# Designing a nanobody against a Flavobacteriaceae monooxygenase

The target was an antibiotic biosynthesis monooxygenase from Flavobacteriaceae, and the binder was a nanobody (VHH) of 126 residues.

Target sequence: MIMEIMVKFELSAQENHIENIKVFFEKILQDTRDFDGCTGAQVSRSEQNPDKIVLIEYWESDTHFQKYLDWRKQTGDFNTLGSMLTTDPDIQIFELITTA

Starting nanobody sequence: QVQLQESGGGLVQAGGSLRLSCAASGNTFGIDYTGWYRQAPGKERELVASISSGGSTNYADSVKGRFTISRDNAKNTVYLQMNSLKPEDTAVYYCAALILRRGPTNSRTYIYTVYWGQGTQVTVSS

The two are predicted to dock like this:
């Protein structure tokens, strides 16, 4: 049985890099959405802590997400993102309980 | 902990060549990806070339056909051969290494870490 997942990336932006991170995601998120098995991707910024950014991705399975990660590693985009953050990203995987 | 040390930068005339080295030391097990980035004054850091643990390479359009990335696993070293250098290639060149792996099963996480070198200056005079 294939189980759909949500993946949450929590990012802490360097003080002067919020706009650069926005432009970065504007460039790359369509590739994420177009990748086999992706059913959605959205990035949002916390109103209460404006350096905190959350990326939510939906995938048809953990295997689809792992193939995407392997591909994204090769583009260098993860290294580029990391250069704009104060800490390593927090990445957590959730099983999707409902799609209603 | 991974430490990266760049070397091989310097001053070169346009049309010349340089080879950059990125030596990795420390706990280098599990490096998934090594890339060269560059930053010219007043510009953002940009990817130049990269090589995955499996040997797949990627290049920025501005350097395709002129630069070659390669790896010597015995020395834990990644190289950037830069040929036909132009003044616009002038920048500080940084080596970066990515580890991205599944965390412990009961935490349901990934470990994402990027290590950066301190950079080496490349100056191409006309």
């Amino acid at each position: 049985m294939i189980m759909e997942i949500m993946v949450k990336f929590e990012l802490s932006a360097q003080e002067n890099h919020i706009e650069n991170i926005k432009v970065f995601f504007e460039k790359i998120l369509q590739d994420t959405r177009d990748f086999d098995g992706c059913t959605g991707a959205q990035v949002s910024r916390s109103e209460q802590n404006p350096d905190k950014i959350v990326l939510i991705e939906y995938w048809e399975s953990d295997t689809h997400f792992q193939k995407y990660l392997d591909w994204r590693k090769q583009t260098g985009d993860f290294n580029t993102l990391g250069s704009m953050l104060t800490t390593d990203p927090d990445i957590q995987i959730f099983e999707l309980i409902t799609t209603a | 902990q991974v430490q990266l040390q760049e070397s091989g930068g310097g001053l070169v005339q346009a049309g010349g060549s340089l080879r950059l080295s990125c030596a990795a030391s420390g706990n280098t097990f599990g490096i998934d990806y090594t890339g060269w980035y560059r930053q010219a004054p007043g510009k953002e850091r940009e990817l130049v070339a990269s090589i995955s643990s499996g040997g797949s390479t990627n290049y920025a359009d501005s350097v395709k056909g002129r630069f070659t990335i390669s790896r010597d696993n015995a020395k834990n070293t990644v190289y950037l051969q830069m040929n036909s250098l132009k003044p616009e290639d002038t920048a500080v060149y940084y080596c970066a290494a990515l580890i991205l792996r599944r965390g412990p099963t009961n935490s349901r996480t990934y470990i994402y870490t990027v290590y950066w070198g301190q950079g080496t200056q490349v100056t191409v005079s006309s």

The site on the target combined a helical surface, running from Asp62 through Lys73 and Phe78 to Ser83, with a loop containing Asp88 and Pro89 and a strand containing Ile91 and Ile93. Residues are numbered sequentially along each chain, without an antibody numbering scheme.

All structures and binding outcomes here were computed predictions, and none was measured in the laboratory. The starting nanobody could not be placed on the target with confidence. Each variant was built from the best design at that point, called the working design, and compared with it.

1. Arg108Asp, in the nanobody's CDR3 loop, was predicted to strengthen binding greatly. A well-defined complex now emerged, with the backbone of Asp108 hydrogen-bonded to the backbone of target Ile93. Because that bond did not involve the side chain, it did not explain the preference for aspartate. One possibility was that the long, positively charged arginine had hindered the loop's approach to the target strand. This variant became the working design.

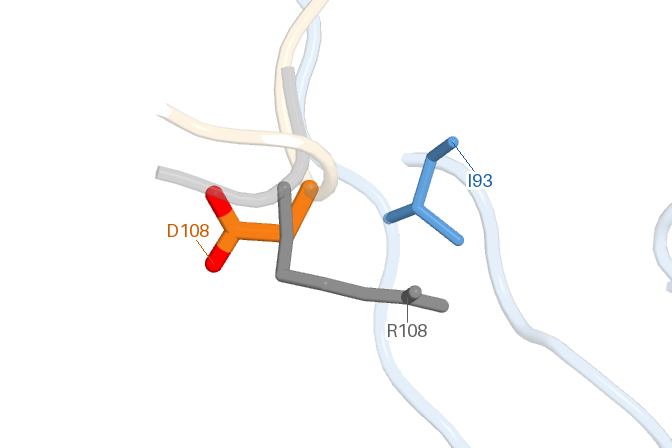
Arg108Asp is shown beside target Ile93, with the old side chain in gray, the new one in orange and the target in blue. Dashes in these pictures mark polar contacts in a single prediction; the text follows the consensus of the predictions, so the two can differ.

2. The CDR3 variant Ala97Ser/Thr113Arg was predicted to bind more tightly. Ala97 had only grazed target Asn79, whereas Ser97 formed a hydrogen bond to it through its own backbone. Thr113 had been hydrogen-bonded to target Asp88, and Arg113 stayed against that residue while forming a salt bridge, a pairing of opposite charges. Elsewhere, binder Val114 gained contact with target Gly82, and binder Tyr33 lost a hydrogen bond to the backbone of target Gly76. This comparison could not divide the credit between the substitutions, and both were carried forward.

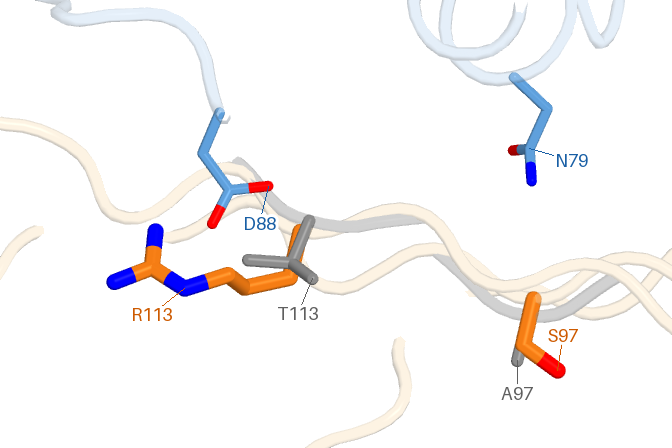
Ala97Ser/Thr113Arg is shown with target Asn79 and Asp88.

3. Tyr112Asn, in CDR3, was computed to be highly unfavorable. The tyrosine had rested against target Phe78, Pro89 and Ile91 and formed a hydrogen bond to the backbone of Phe78. With asparagine, the nanobody no longer had a reliable placement. A short, polar side chain was probably unable to cover this hydrophobic patch, and Tyr112 was retained.

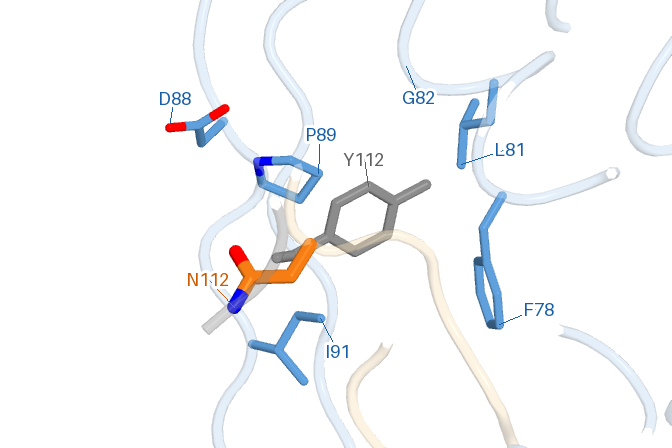
Tyr112Asn is shown among target residues including Phe78, Pro89 and Ile91.

4. The Thr109Trp variant was predicted to bind far more weakly. This CDR3 threonine had made only marginal contact with target Ile91 and Gln92, yet replacing it left no convincing complex. The large indole ring may have crowded the interface or changed the loop's shape, since a lightly engaged position does not necessarily have room to spare. The working design kept Thr109.

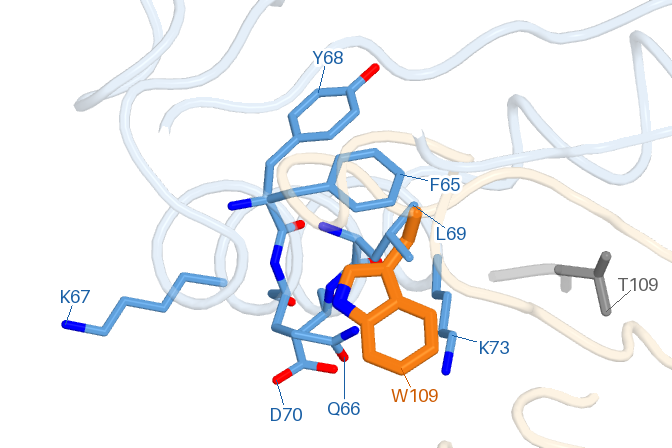
Thr109Trp is shown with target residues Phe65 through Asp70 and Lys73.

5. Arg102Tyr, also in CDR3, was predicted to weaken binding sharply. Arg102 had formed a salt bridge with target Asp62 while lying against target Ile93, a double role suited to a flexible chain with a charged tip. The tyrosine variant could not be positioned confidently, plausibly because a neutral, rigid ring could not replace the charge pairing. It was set aside.

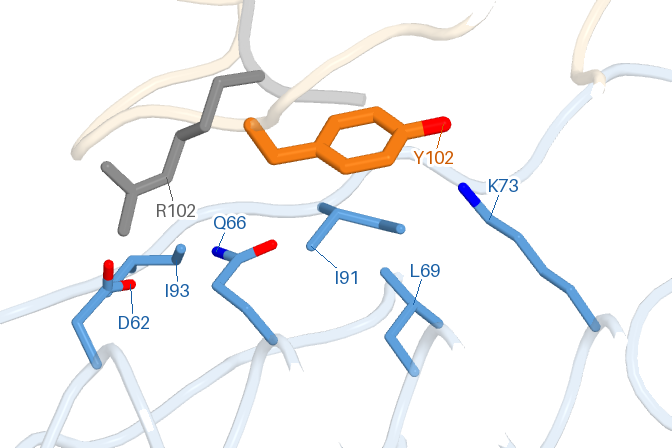
Arg102Tyr is shown with target residues including Asp62, Gln66 and Ile93.

6. Leu100Met, in CDR3, left predicted binding about the same. Leu100 had touched target Lys73 and Phe78, with a hydrogen bond from its own backbone to Lys73. Methionine preserved these interactions and also reached target Phe9 and Leu69. However, packing was lost between binder Asp32 and target Lys73, and between binder Val114 and target Gly82. The gains and losses may have offset each other, and Leu100 stayed.

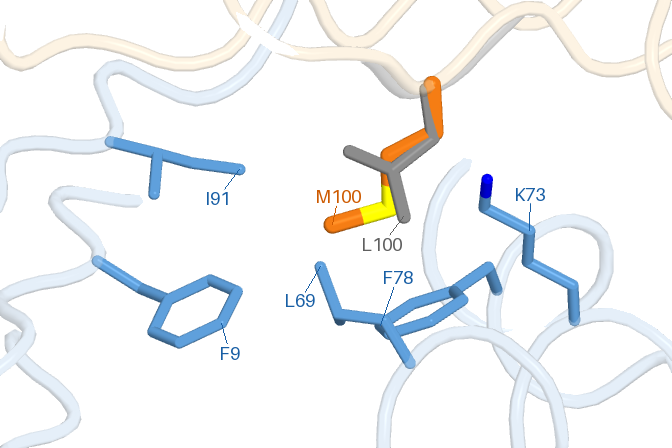
Leu100Met is shown with target Phe9, Leu69, Lys73, Phe78 and Ile91.

7. At the same position, Leu100Val was computed to be strongly unfavorable. Where leucine had nestled against target Lys73 and Phe78, valine gave no dependable binding arrangement. Valine is also hydrophobic, but it is shorter than leucine or methionine and branches next to the backbone. Reach and shape therefore seemed to matter along with hydrophobicity, and the leucine was kept.

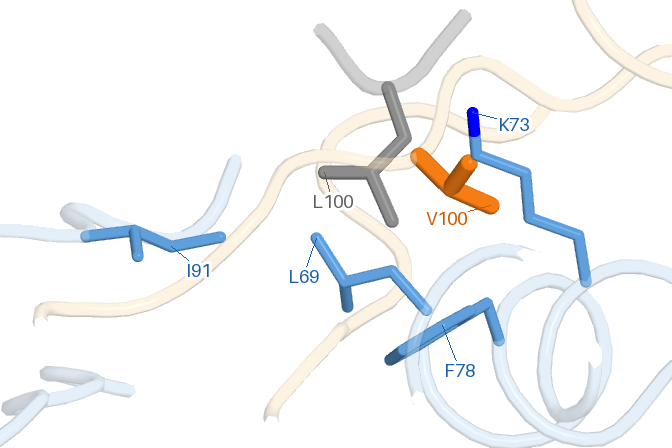
Leu100Val is shown near target Leu69, Lys73, Phe78 and Ile91.

8. Tyr33Thr/Tyr112Ile, which altered CDR1 and CDR3 together, was predicted to bind much more weakly. Tyr33 had leaned on target Lys73 and Gln74, while Tyr112 had covered target Phe78, Pro89 and Ile91. With both rings replaced by smaller, branched side chains, the position of the nanobody became uncertain. Lost packing was a reasonable explanation, but neither substitution could be blamed individually. Neither was adopted.

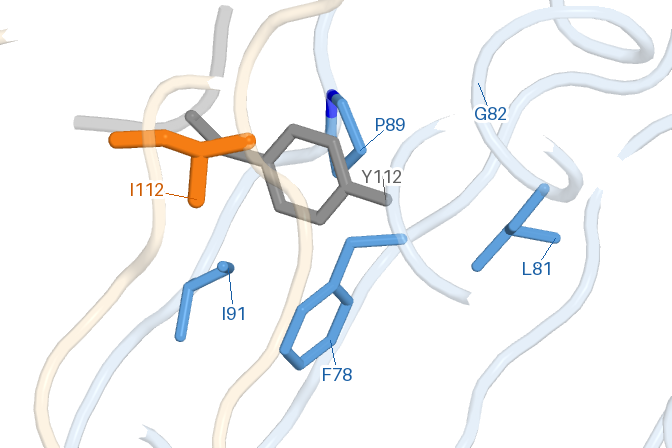
The Tyr112Ile substitution is shown with target Phe78, Leu81, Gly82, Pro89 and Ile91.

9. The CDR3 substitution Leu98Asp was predicted to weaken binding. Leucine's packing against target Lys73 and Phe78 gave way to a salt bridge with Lys73, and binder Tyr33 gained hydrogen bonds to target Asp70 and Gln74, along with packing against Asp70. Meanwhile, binder Asp32 stopped resting against Lys73, and binder Tyr37 and Ser97 lost their respective hydrogen bonds to target Gly76 and Asn79. The new polar interactions apparently did not repay these losses and the cost of putting a charge beside a hydrophobic surface. Leu98 remained.

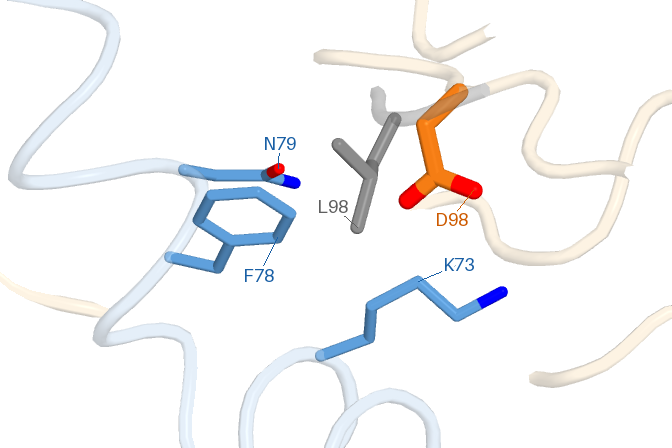
Leu98Asp is shown beside target Lys73, Phe78 and Asn79.

10. With Leu100Asp, the nanobody was predicted to bind far more weakly. Leucine's contacts with target Lys73 and Phe78 were replaced by no clearly defined interface. Aspartate might seem a natural partner for lysine, but much of a lysine side chain is hydrocarbon, and that portion, together with Phe78, probably favored a nonpolar neighbor. The working design was unchanged.

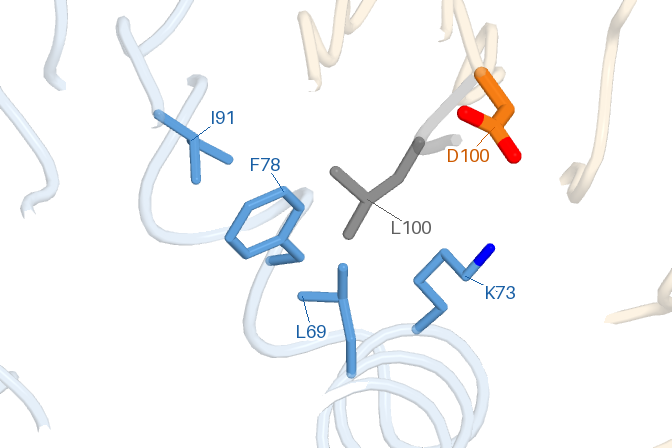
Leu100Asp is shown with target Leu69, Lys73, Phe78 and Ile91.

11. Asp108Ser was computed to be roughly neutral. Serine made the same backbone-to-backbone hydrogen bond with target Ile93 that aspartate had made. A negative charge thus appeared unnecessary here, which suggested that the gain in variant 1 had come mainly from replacing arginine with something smaller. Asp108 was retained.

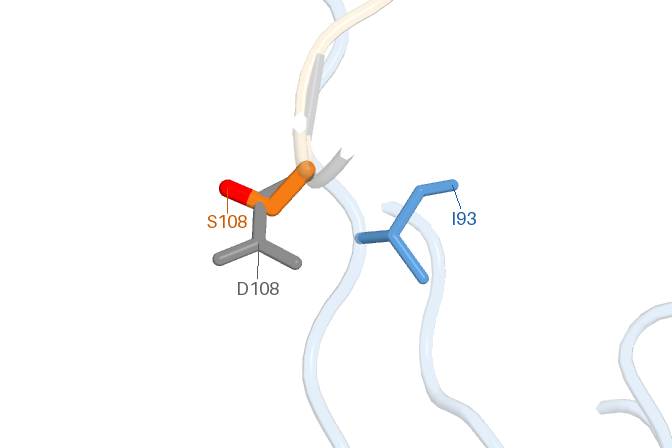
Asp108Ser is shown next to target Ile93.

12. Tyr33Ile, in CDR1, was predicted to strengthen binding. Isoleucine lay against target Lys73 and Gln74 just as tyrosine had, while binder Tyr110 lost a hydrogen bond to target Gln66. These contacts did not explain the improvement, although a compact aliphatic group may have fitted the hydrocarbon portions of Lys73 and Gln74 more comfortably. Ile33 joined the working design.

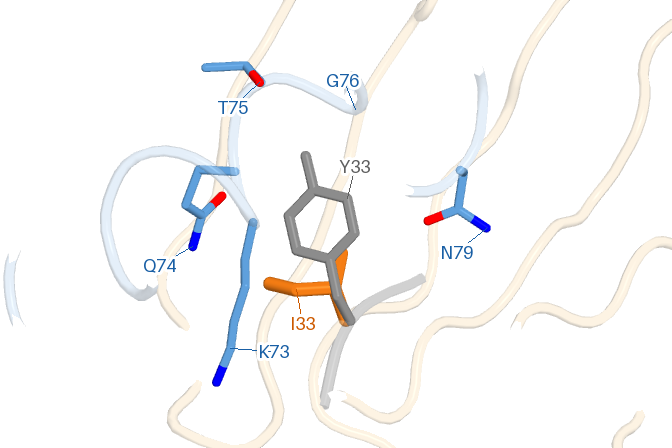
Tyr33Ile is shown with target Lys73, Gln74, Thr75, Gly76 and Asn79.

13. Ser97Ala, which restored the starting residue, made no appreciable difference to predicted binding. The hydrogen bond to target Asn79 persisted, as it came from the binder's backbone and needed no serine hydroxyl. This pointed to Thr113Arg as the likelier source of the gain in variant 2, although position 33 had changed in the meantime. The working design kept Ser97.

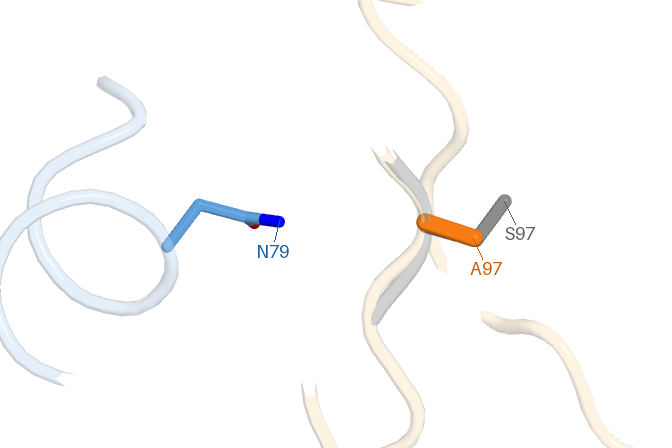
Ser97Ala is shown beside target Asn79.

14. Leu100Ser was predicted to weaken binding greatly. In the working design, Leu100 now touched target Leu69 as well as Lys73 and Phe78. Serine kept only Lys73 as a partner, through close contact and a hydrogen bond. Binder Tyr37, Leu47 and Asn58 gained contacts with target Asn79, Gly76 and Gln74, respectively, but binder Ser97 lost its bond to Asn79, and binder Leu98 and Tyr110 parted from target Phe78 and Phe65. Leucine therefore seemed to help seat the surrounding CDR3 residues, and it was kept.

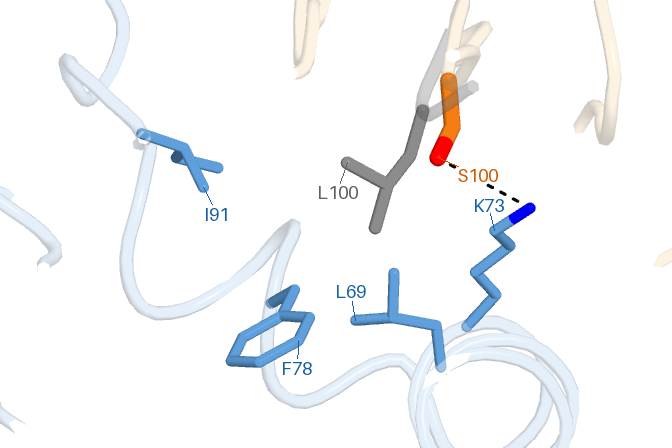
Leu100Ser is shown among target Leu69, Lys73, Phe78 and Ile91.

15. Asp32Asn/Tyr110His was computed to be very unfavorable. In CDR1, Asp32 had formed a salt bridge with target Lys73. In CDR3, Tyr110 had spread across target Phe65, Leu69, Ile91 and Ile93, with a backbone-to-backbone hydrogen bond to Ile91. The variant removed the negative charge and introduced a smaller, more polar ring, and no trustworthy complex resulted. Either change or both could have been responsible, and the pair was discarded.

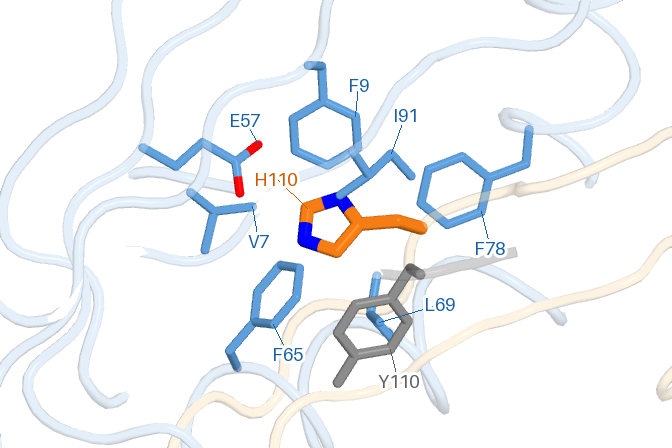
The Tyr110His substitution is shown with target residues including Phe65, Leu69 and Ile91.

16. The Tyr112Trp variant was predicted to bind more weakly. Tryptophan maintained contact with target Phe78, Pro89 and Ile91 and extended to target Phe9, but it lacked tyrosine's hydrogen bond to the Phe78 backbone. Touching more of the target was not enough, perhaps because the bulky, rigid ring fitted the patch awkwardly. Tyr112 stayed in the working design.

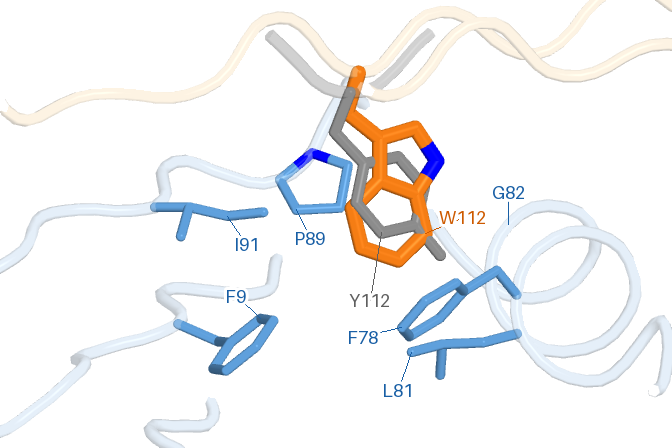
Tyr112Trp is shown with target residues including Phe9, Phe78, Pro89 and Ile91.

17. Ala96Glu, at the base of CDR3, was predicted to weaken binding severely. Alanine had only brushed target Asn79, and the glutamate variant could not be placed with any certainty. So slight a contact did not account for the size of the effect. A longer, charged side chain may have crowded the interface or disturbed the base of the loop, and Ala96 was retained.

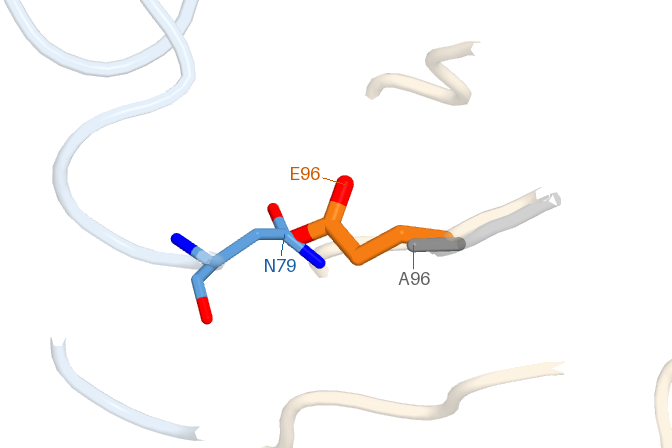
Ala96Glu is shown near target Asn79.

18. With Tyr112Met, the nanobody was predicted to bind more tightly. Methionine covered target Phe78, Pro89 and Ile91 without tyrosine's hydrogen bond, so that bond appeared dispensable. Elsewhere, binder Tyr110 gained hydrogen bonds to target Asp62 and Gln66, and binder Trp116 bonded to the backbone of target Asn79, while binder Leu100 lost its backbone bond to target Lys73. A flexible, unbranched hydrophobic chain may have adapted to the patch better than the aromatic rings or the polar asparagine, letting its neighbors settle. Met112 was carried forward.

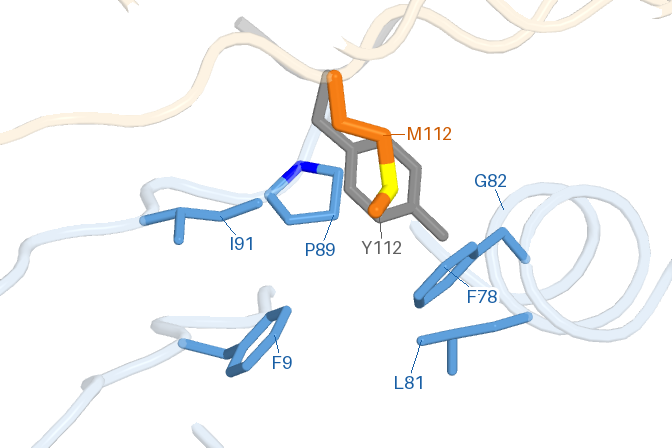
Tyr112Met is shown with target Phe9, Phe78, Leu81, Gly82, Pro89 and Ile91.

The best design overall was variant 18, which carried Tyr33Ile/Ala97Ser/Arg108Asp/Tyr112Met/Thr113Arg. It had a confidently modelled interface and was predicted to bind far more tightly than the starting nanobody.

Final nanobody sequence: QVQLQESGGGLVQAGGSLRLSCAASGNTFGIDITGWYRQAPGKERELVASISSGGSTNYADSVKGRFTISRDNAKNTVYLQMNSLKPEDTAVYYCASLILRRGPTNSDTYIMRVYWGQGTQVTVSS

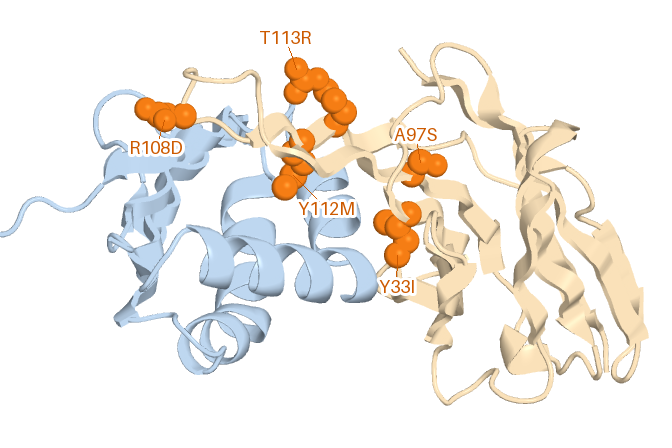
The whole final complex is shown with the target in pale blue, the binder in pale orange and the side chains that differ from the start as orange spheres.

Taken together, the predictions favored a binder whose CDR3 covered the target's hydrophobic surface with well-fitted side chains. Binder Leu98 and Leu100 lay against target Lys73 and Phe78, and position 100 accepted leucine or methionine. At binder position 112, methionine was the best residue tried against target Phe78, Pro89 and Ile91. Binder Tyr110 spanned the target's helix and strand, although it was never changed alone. In CDR1, isoleucine was preferred to tyrosine at position 33.

Around this core, the favored design paired binder Arg102 with target Asp62, binder Arg113 with target Asp88, and binder Asp32 with target Lys73, with the most direct evidence supporting Arg102. Binder positions 97 and 108 bonded through their backbones and accepted small residues: alanine or serine at 97, and aspartate or serine at 108. The nanobody framework added contacts through Tyr37, Glu44, Leu47 and Trp116, whose importance went untested.

On the binder, the predictions argued against short or polar side chains at 100, aspartate at 98, asparagine or tryptophan at 112, tyrosine at 102 and arginine at 108. They also disfavored glutamate at 96 and tryptophan at 109, where small residues had made only light contact. Overall, they rewarded close hydrophobic fit at the center of the site, with complementary charges kept at its edges.